# Design review: a minibinder for a Nonomuraea MoaD/ThiS family protein

The target is a MoaD/ThiS family protein from Nonomuraea, or possibly one domain of it.

Target sequence: MATGKIRYWAAAKEAAGVAEEPFDALTLGELMTKITQNRTELARVVRRCSFLVDGTPVGRRPHDEVILGDGVTVEVLPPFAGG

The starting binder is a helical protein of 75 residues: DNEFERNKRLVLSPAYYNEFKRYAEKLGDEDALETFKNMLSSFKDELKSGSSEAEIMALMKLIIRFHAMIERRAQ

A model of the two together, with the target as the first chain:
């Protein structure tokens, strides 16, 4: 069973309503589905966010291919506002 | 001064950003530069919103580790 915590920063934290929460998911894709259920505003914000898995950027990898190990920390970073 | 204030001064310095930009450009890693900008933007937002020192310190440490990782790759 893969368990970890997800941390939200800035606008993502406001949309999530918490700074961090535990999760149970095997891939980033599964995690995204779980955190956005019944959270319309978070679902909107997350589409524009970048993610770190234990400090390493996910980049352009398909989220369903990103395997989450037990004890992982996932960071949710909204895009910079632009100049 | 303390670790929090030293880290804040470092992370906010234009020289620190310019170093990262130079490393990311040397590597041709546009995603790294975008990620760093996103981290800095979130950091500034957390400062303005009055987040706890512990939360802000966690983000500063994440930024500093990421900077060091990209620097090592560019060596």
């Amino acid at each position: 069973m893969a368990t970890g915590k997800i941390r939200y920063w800035a606008a993502a934290k406001e949309a999530a309503g918490v700074a961090e929460e535990p999760f149970d998911a095997l891939t980033l894709g599964e995690l995204m589905t779980k955190i956005t259920q019944n959270r319309t505003e978070l679902a909107r914000v997350v589409r524009r966010c970048s993610f770190l898995v234990d400090g390493t950027p996910v980049g352009r990898r398909p989220h369903d291919e990103v395997i989450l190990g037990d004890g992982v920390t996932v960071e949710v970073l909204p895009p910079f506002a632009g100049g | 001064d303390n670790e929090f204030e030293r880290n804040k001064r470092l992370v906010l310095s234009p020289a620190y950003y310019n170093e990262f930009k130079r490393y990311a450009e040397k590597l041709g890693d546009e995603d790294a530069l975008e990620t760093f900008k996103n981290m800095l933007s979130s950091f500034k937002d957390e400062l303005k919103s009055g987040s706890s020192e512990a939360e802000i310190m966690a983000l500063m440490k994440l930024i500093i580790r990421f900077h060091a990782m990209i620097e090592r790759r560019a060596q």

The target's site centers on strand residues W9, S50, L52, E75 and L77. Around them lie R7, A10 and K13, a loop running through P57 to R60, and the tail residues P78, P79 and F80. The binder meets this surface mainly with helices 3 and 4.

All structures and effects on binding here are computed, and none has been checked by experiment. Each round makes two swaps in the parent, the best binder so far.

## Helices 3 and 4 at the edges of the site

Round 1 makes K37->Q in helix 3 and E55->K in helix 4. Binder K37 rests against target F80, and binder E55 forms a salt bridge with target K13. Computed binding goes down sharply, and the parent stays. Q37 has no lasting contact, while K55 brings a positive charge near target K13. Hydrogen bonds to the target backbone at A10 and F80 also disappear, so the cost may be spread across the interface.

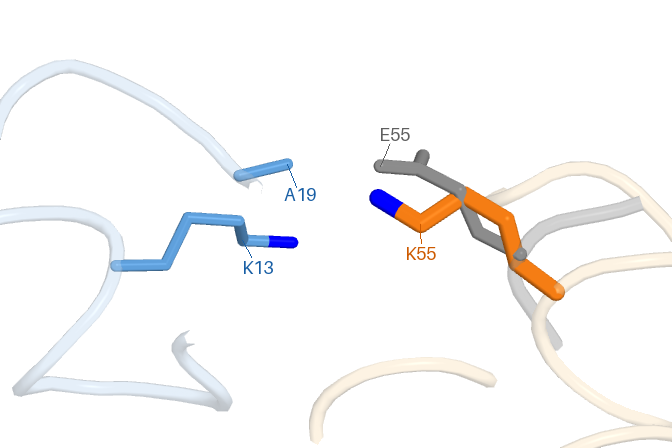
E55->K beside target K13 and A19, with the old side chain gray, the new one orange and target residues blue. Here and below, any dashes link polar atoms that lie close in one sampled model; the text follows the consensus of the predictions, so the two can differ.

Round 2 shortens two acids in helix 3 through E34->D and E46->D. E34 only grazes target F80, whereas E46 lies against target W9, hydrogen-bonds to the A10 backbone and pairs with K13. The swaps are predicted to diminish binding greatly and are dropped. The binder cannot be placed reliably. Aspartate at 46 may be too short to reach the partners of glutamate.

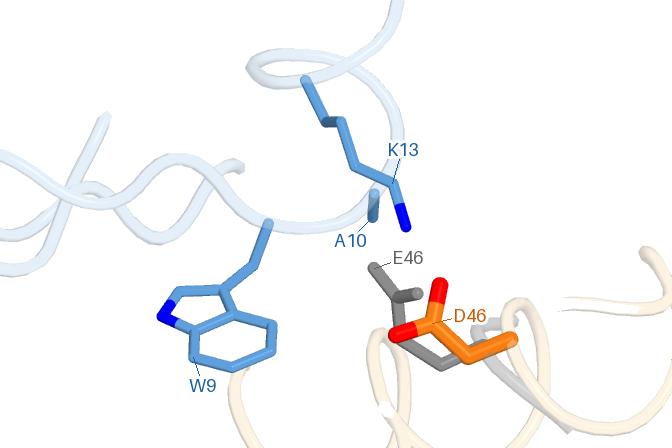
E46->D with target W9, A10 and K13.

Round 3 combines S41->I with E55->D. S41, in helix 3, contacts target F80, and E55 bridges to target K13. Computed binding falls far below that of the parent, which is retained. I41 still meets target F80, but D55 switches its salt bridge to target R7. Either the branched bulk at 41 or the shorter reach at 55 could be responsible.

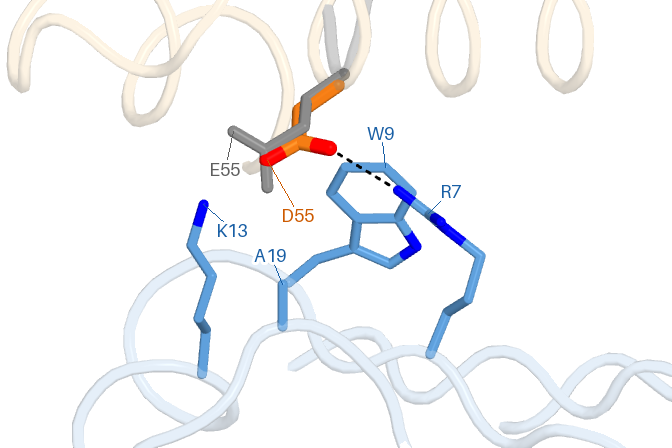
E55->D among target R7, W9, K13 and A19.

Round 4 makes A32->S and D45->A, both in helix 3. A32 has no stable partner, and D45 sits against target A10. The pair is predicted to boost binding, and this design becomes the parent. S32 brushes target P57, and A45 only skims target A10. Elsewhere, binder T35 gains contact with target S50, and binder N38 trades its hydrogen bond to the target's F80 backbone for one to L77. The gain may come from helix 3 settling differently.

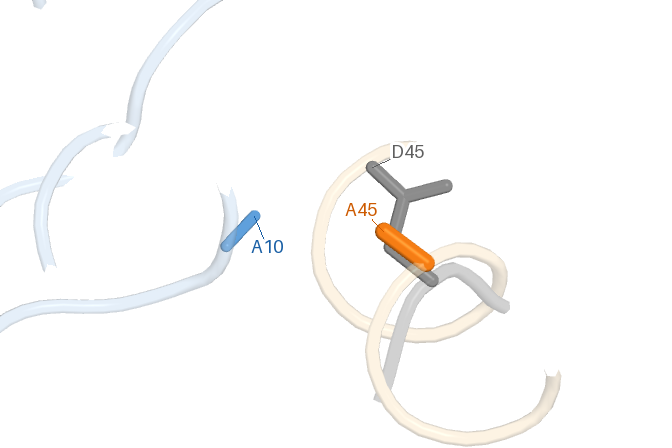
D45->A next to target A10.

## The target loop from G55 to R60

Round 5 tries E30->R in helix 3 and M69->F in helix 4. E30 lightly touches target R60, and M69 grazes target G55 and P57. Computed binding goes down, so neither is kept. R30 puts a positive charge near target R60, and F69 finds no steady partner. Repulsion is a plausible cause, though the lost loop contact may contribute.

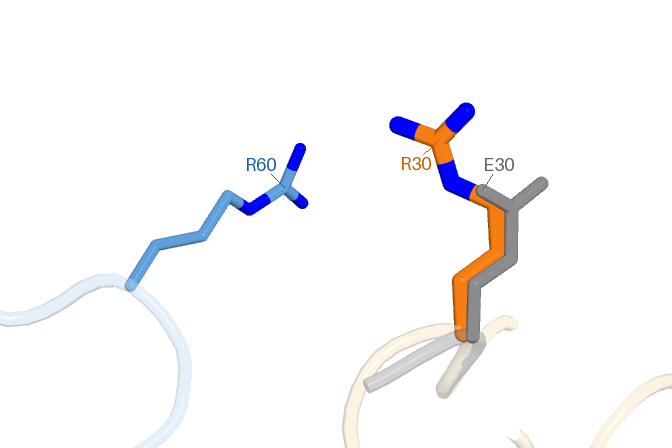
E30->R near target R60.

Round 6 pairs F4->Y with M69->Q. F4, in helix 1, has no regular target contact, and M69 skims target G55 and P57. Predicted binding is about the same, and the parent stands. Y4 remains out of contact and Q69 just reaches target G55, which suggests that neither position contributes much.

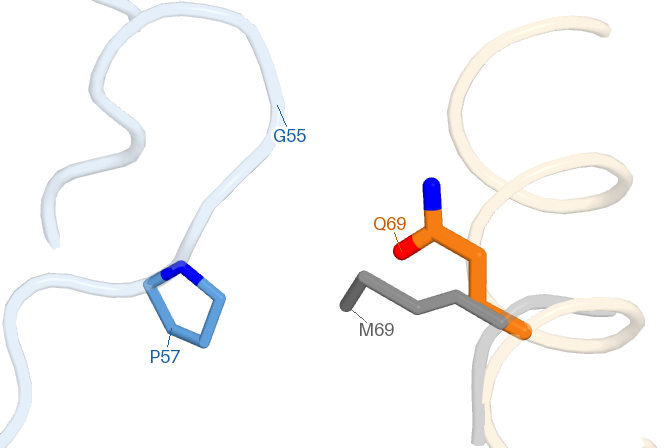
M69->Q with target G55 and P57.

## The strand face and the target's tail

Round 7 changes neighbors in helix 3 with S41->L and S42->G. S41 lies against target F80, and S42 lightly contacts target W9, A10, L77 and P78. A large drop in computed binding rules the pair out. L41 only grazes target F80 and A81, and G42 brushes F80. Binder N38 shifts its hydrogen bonds from target S50 and L77 to the P78 and F80 backbone. Leucine may displace the helix, or glycine may loosen it.

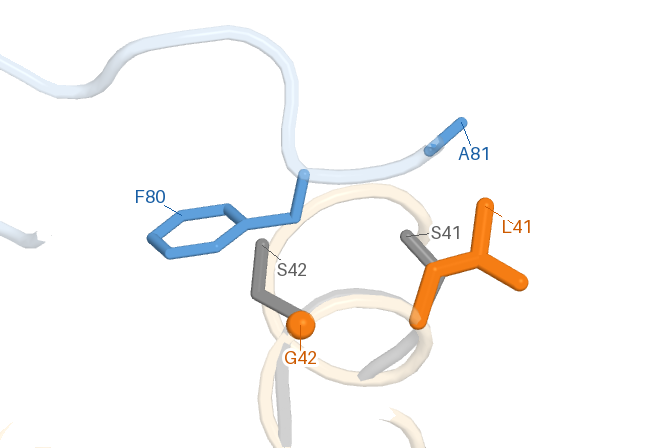
S41->L and S42->G near target F80 and A81, with the old binder overlaid on the new pose.

Round 8 makes N38->R and M39->F in helix 3. N38 hydrogen-bonds to target S50 and the L77 backbone while lying along L77, P78 and P79. M39 also contacts target L77. The swaps are predicted to diminish binding severely and are discarded. R38 keeps those bonds and adds one to the target's R48 backbone, and F39 reaches target L52. However, binder D31, T35 and L62 lose their contacts with target G59, S50 and L52, respectively. The larger side chains may prop the surfaces apart.

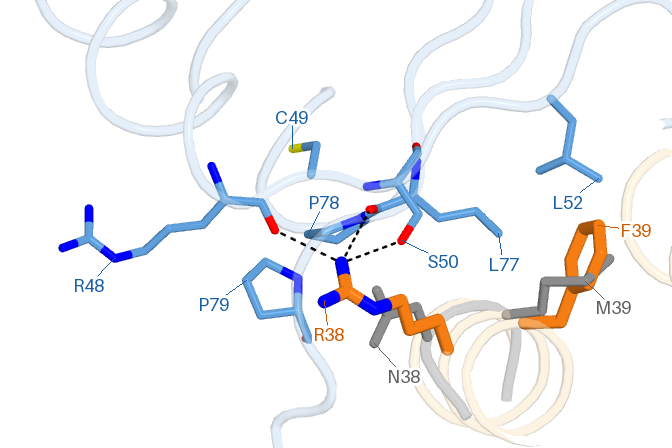
N38->R and M39->F with target R48, C49, S50, L52 and L77 to P79.

Round 9 introduces N38->L and E46->G. N38 bonds to target S50 and L77, and E46 engages target W9, A10 and K13. Computed binding goes down steeply, leaving the parent in place. No dependable bound arrangement emerges. Neither new side chain can form hydrogen bonds, so the binder probably loses polar anchors in both regions.

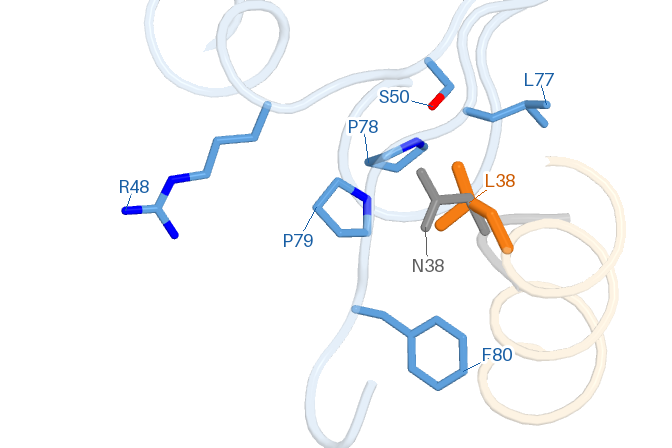
N38->L with target R48, S50 and L77 to F80.

Round 10 tests S32->P with L59->Y. S32 brushes target P57, and L59, in helix 4, leans on target W9. Predicted binding is much weaker, and the swaps are dropped. Both new residues keep those partners, and more of the binder gathers around target W9. Yet binder D31 loses its salt bridge to target R60, and binder T35 and N38 lose their hold on target S50. Proline may distort helix 3, or tyrosine may tilt the binder.

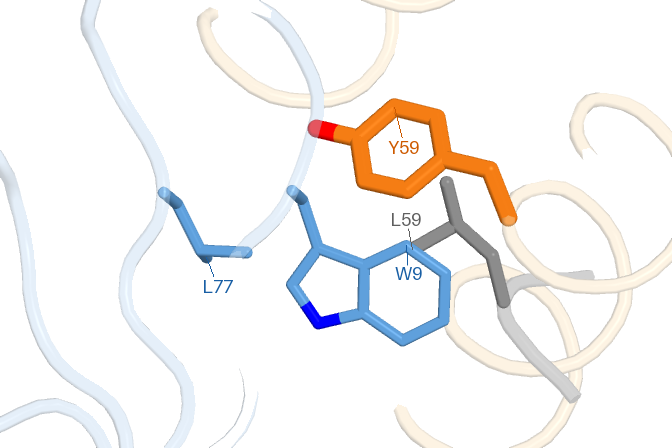
L59->Y beside target W9 and L77.

Round 11 makes N38->Y and A58->E. N38 hydrogen-bonds to target S50 and L77, while A58, in helix 4, just reaches target R7 and W9. Computed binding goes down, and the parent holds. Y38 covers target C49, S50 and L77 to P79 without hydrogen bonding, and E58 forms a salt bridge with target R7. The new bridge apparently does not make up for the lost bonds.

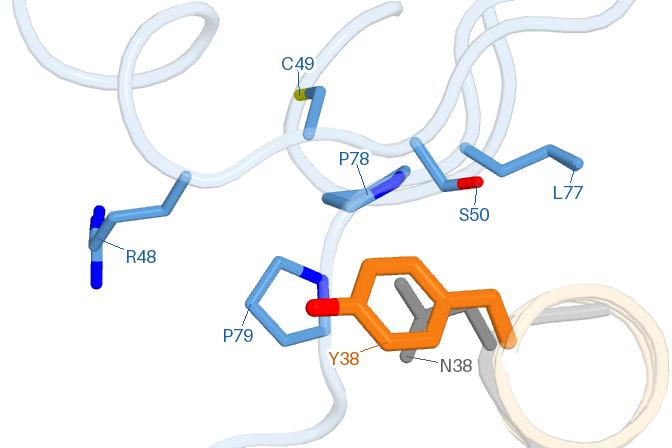
N38->Y against target R48 to S50 and L77 to P79.

Round 12 joins E34->D to E55->R. In this parent, E34 grazes target S50 and E55 pairs with target K13. Computed binding is essentially unchanged, and neither swap is adopted. D34 has no lasting contact. R55 sits near the like charge of target K13, but it also lies against target W9 and bonds to the Y8 backbone, which may compensate. The salt bridge at 55 therefore seems replaceable. Tolerance of D34 here also points to E46->D as the likelier problem in round 2.

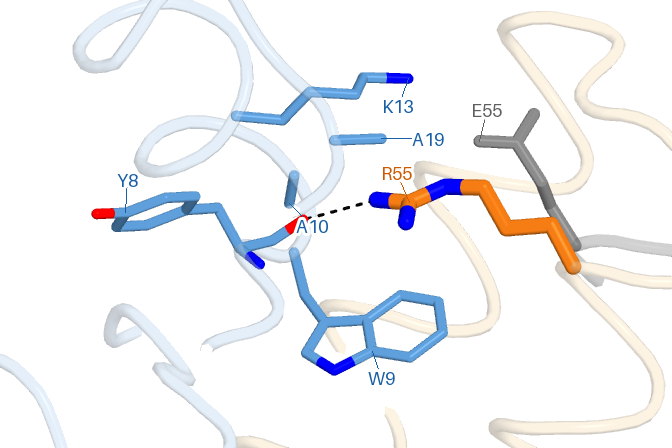
E55->R among target Y8, W9, A10, K13 and A19.

Round 13 combines E30->V with N38->Y. E30 skims target R60, and N38 bonds to target S50 and L77. This pair is predicted to diminish binding and is set aside. V30 loses touch with the target, and Y38 again makes contact without hydrogen bonds. As in round 11, binder T35 moves from target S50 to P57. The repeated pattern implicates tyrosine, although it is never tested alone.

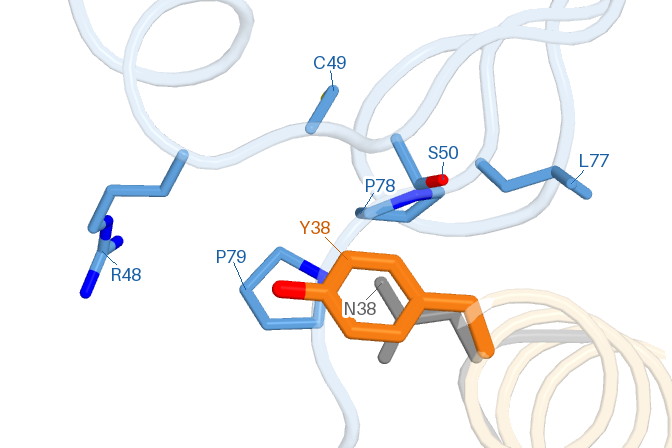
N38->Y with target R48, C49, S50, L77, P78 and P79.

## Helix 4 across target W9 and P57

Round 14 makes A58->L and F66->L. A58 lightly touches target R7 and W9, and F66 rests on target L52 and P57. Computed binding goes up, and both swaps enter the parent. L58 fits against target R7 and W9, while L66 keeps target P57. Binder T35 also gains target P57, though binder N38 loses its bond to the target's L77 backbone. Better nonpolar coverage of the tryptophan is a likely reason, but the smaller residue at 66 may help too.

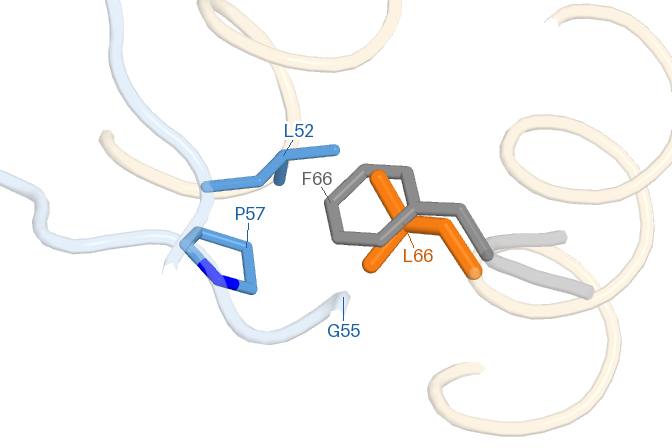
F66->L near target L52, G55 and P57.

## Helix 3 along target P78 to F80

Round 15 pairs N38->H with S51->T. N38 now hydrogen-bonds to target S50 and contacts P78 and P79. S51, in the loop between helices 3 and 4, grazes target K13. The swaps are predicted to boost binding and are carried forward. H38 keeps the bond to target S50, restores the one to the L77 backbone and lies along S50 and L77 to P79. T51 hydrogen-bonds to target K13. Histidine seems to combine a compact ring with useful polar atoms, although the credit cannot be divided between the swaps.

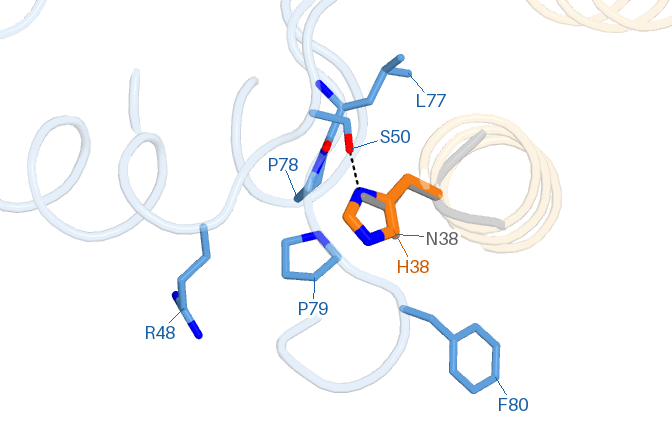
N38->H with target R48, S50 and L77 to F80.

Round 16 tries L33->F and S41->A in helix 3. L33 has no consistent target contact, and S41 meets target F80. Computed binding holds roughly level, so the parent remains. F33 stays off the target and A41 keeps target F80, while binder L58 loses contact with target W9. The serine hydroxyl at 41 appears dispensable.

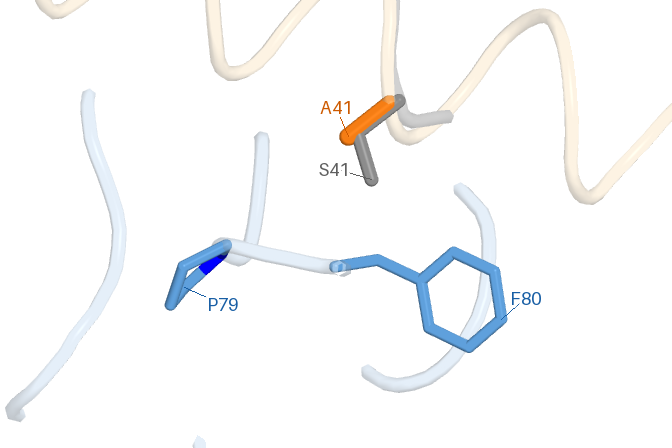
S41->A beside target P79 and F80.

Round 17 makes S41->Y and L59->V, whose old side chains contact target F80 and W9, respectively. Computed binding goes down, and the swaps are not kept. Y41 spreads over target P78 to F80, and V59 still touches target W9. However, binder T51 loses its bond to target K13, and binder E55 loses contact with target W9. Extra bulk at 41 or less at 59 may shift that end of the binder.

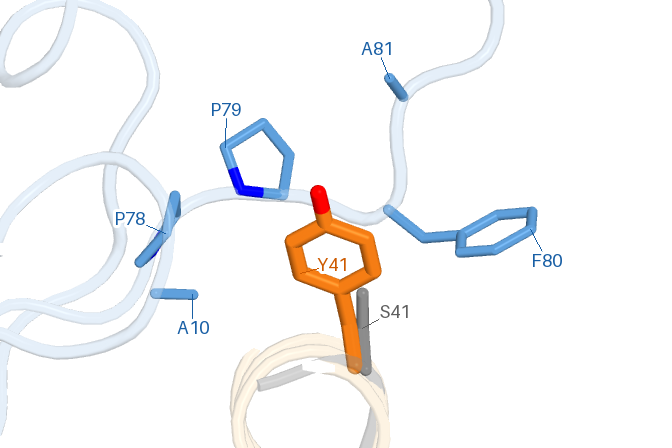
S41->Y with target A10 and P78 to A81.

## The interface as a whole

The best design comes from round 15 and is predicted to bind far better than the start. It carries A32->S, N38->H, D45->A, S51->T, A58->L and F66->L, and its interface is modeled with confidence.

Final sequence: DNEFERNKRLVLSPAYYNEFKRYAEKLGDEDSLETFKHMLSSFKAELKSGTSEAEIMLLMKLIIRLHAMIERRAQ

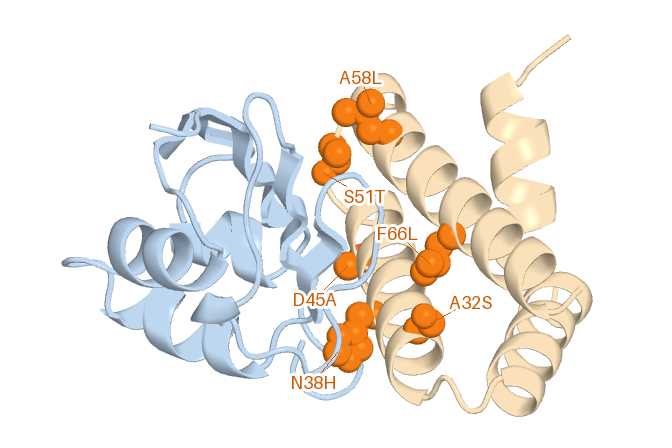
The final complex, with the target pale blue, the binder pale orange and side chains that differ from the start as orange spheres.

The predictions favor a binder with polar anchors at positions 38 and 46. Position 38 suits a compact hydrogen-bonding side chain, histidine or asparagine, directed at target S50 and the L77 backbone. Position 46 suits glutamate, long enough to span target W9, A10 and K13. At the edges, binder D31 pairs with target R60, binder T51 and E55 engage target K13, and binder R65 bonds to the target's D54 backbone.

Between these polar contacts, the models favor moderately sized, largely nonpolar side chains. Binder L58 and L59 cover target W9, binder M39 and L62 meet target L52, and binder T35 and L66 meet target P57. Position 41, against target F80, does best with serine or alanine.

Because every swap comes with a partner, the warnings are inferences. The predictions argue against shortening binder E46, placing leucine, tyrosine or arginine at 38, and adding bulk at 41. They also suggest caution with proline or glycine in helix 3 and with positive charge beside target R60. A larger side chain that gains contacts of its own can still lower predicted binding when other parts of the binder lose theirs.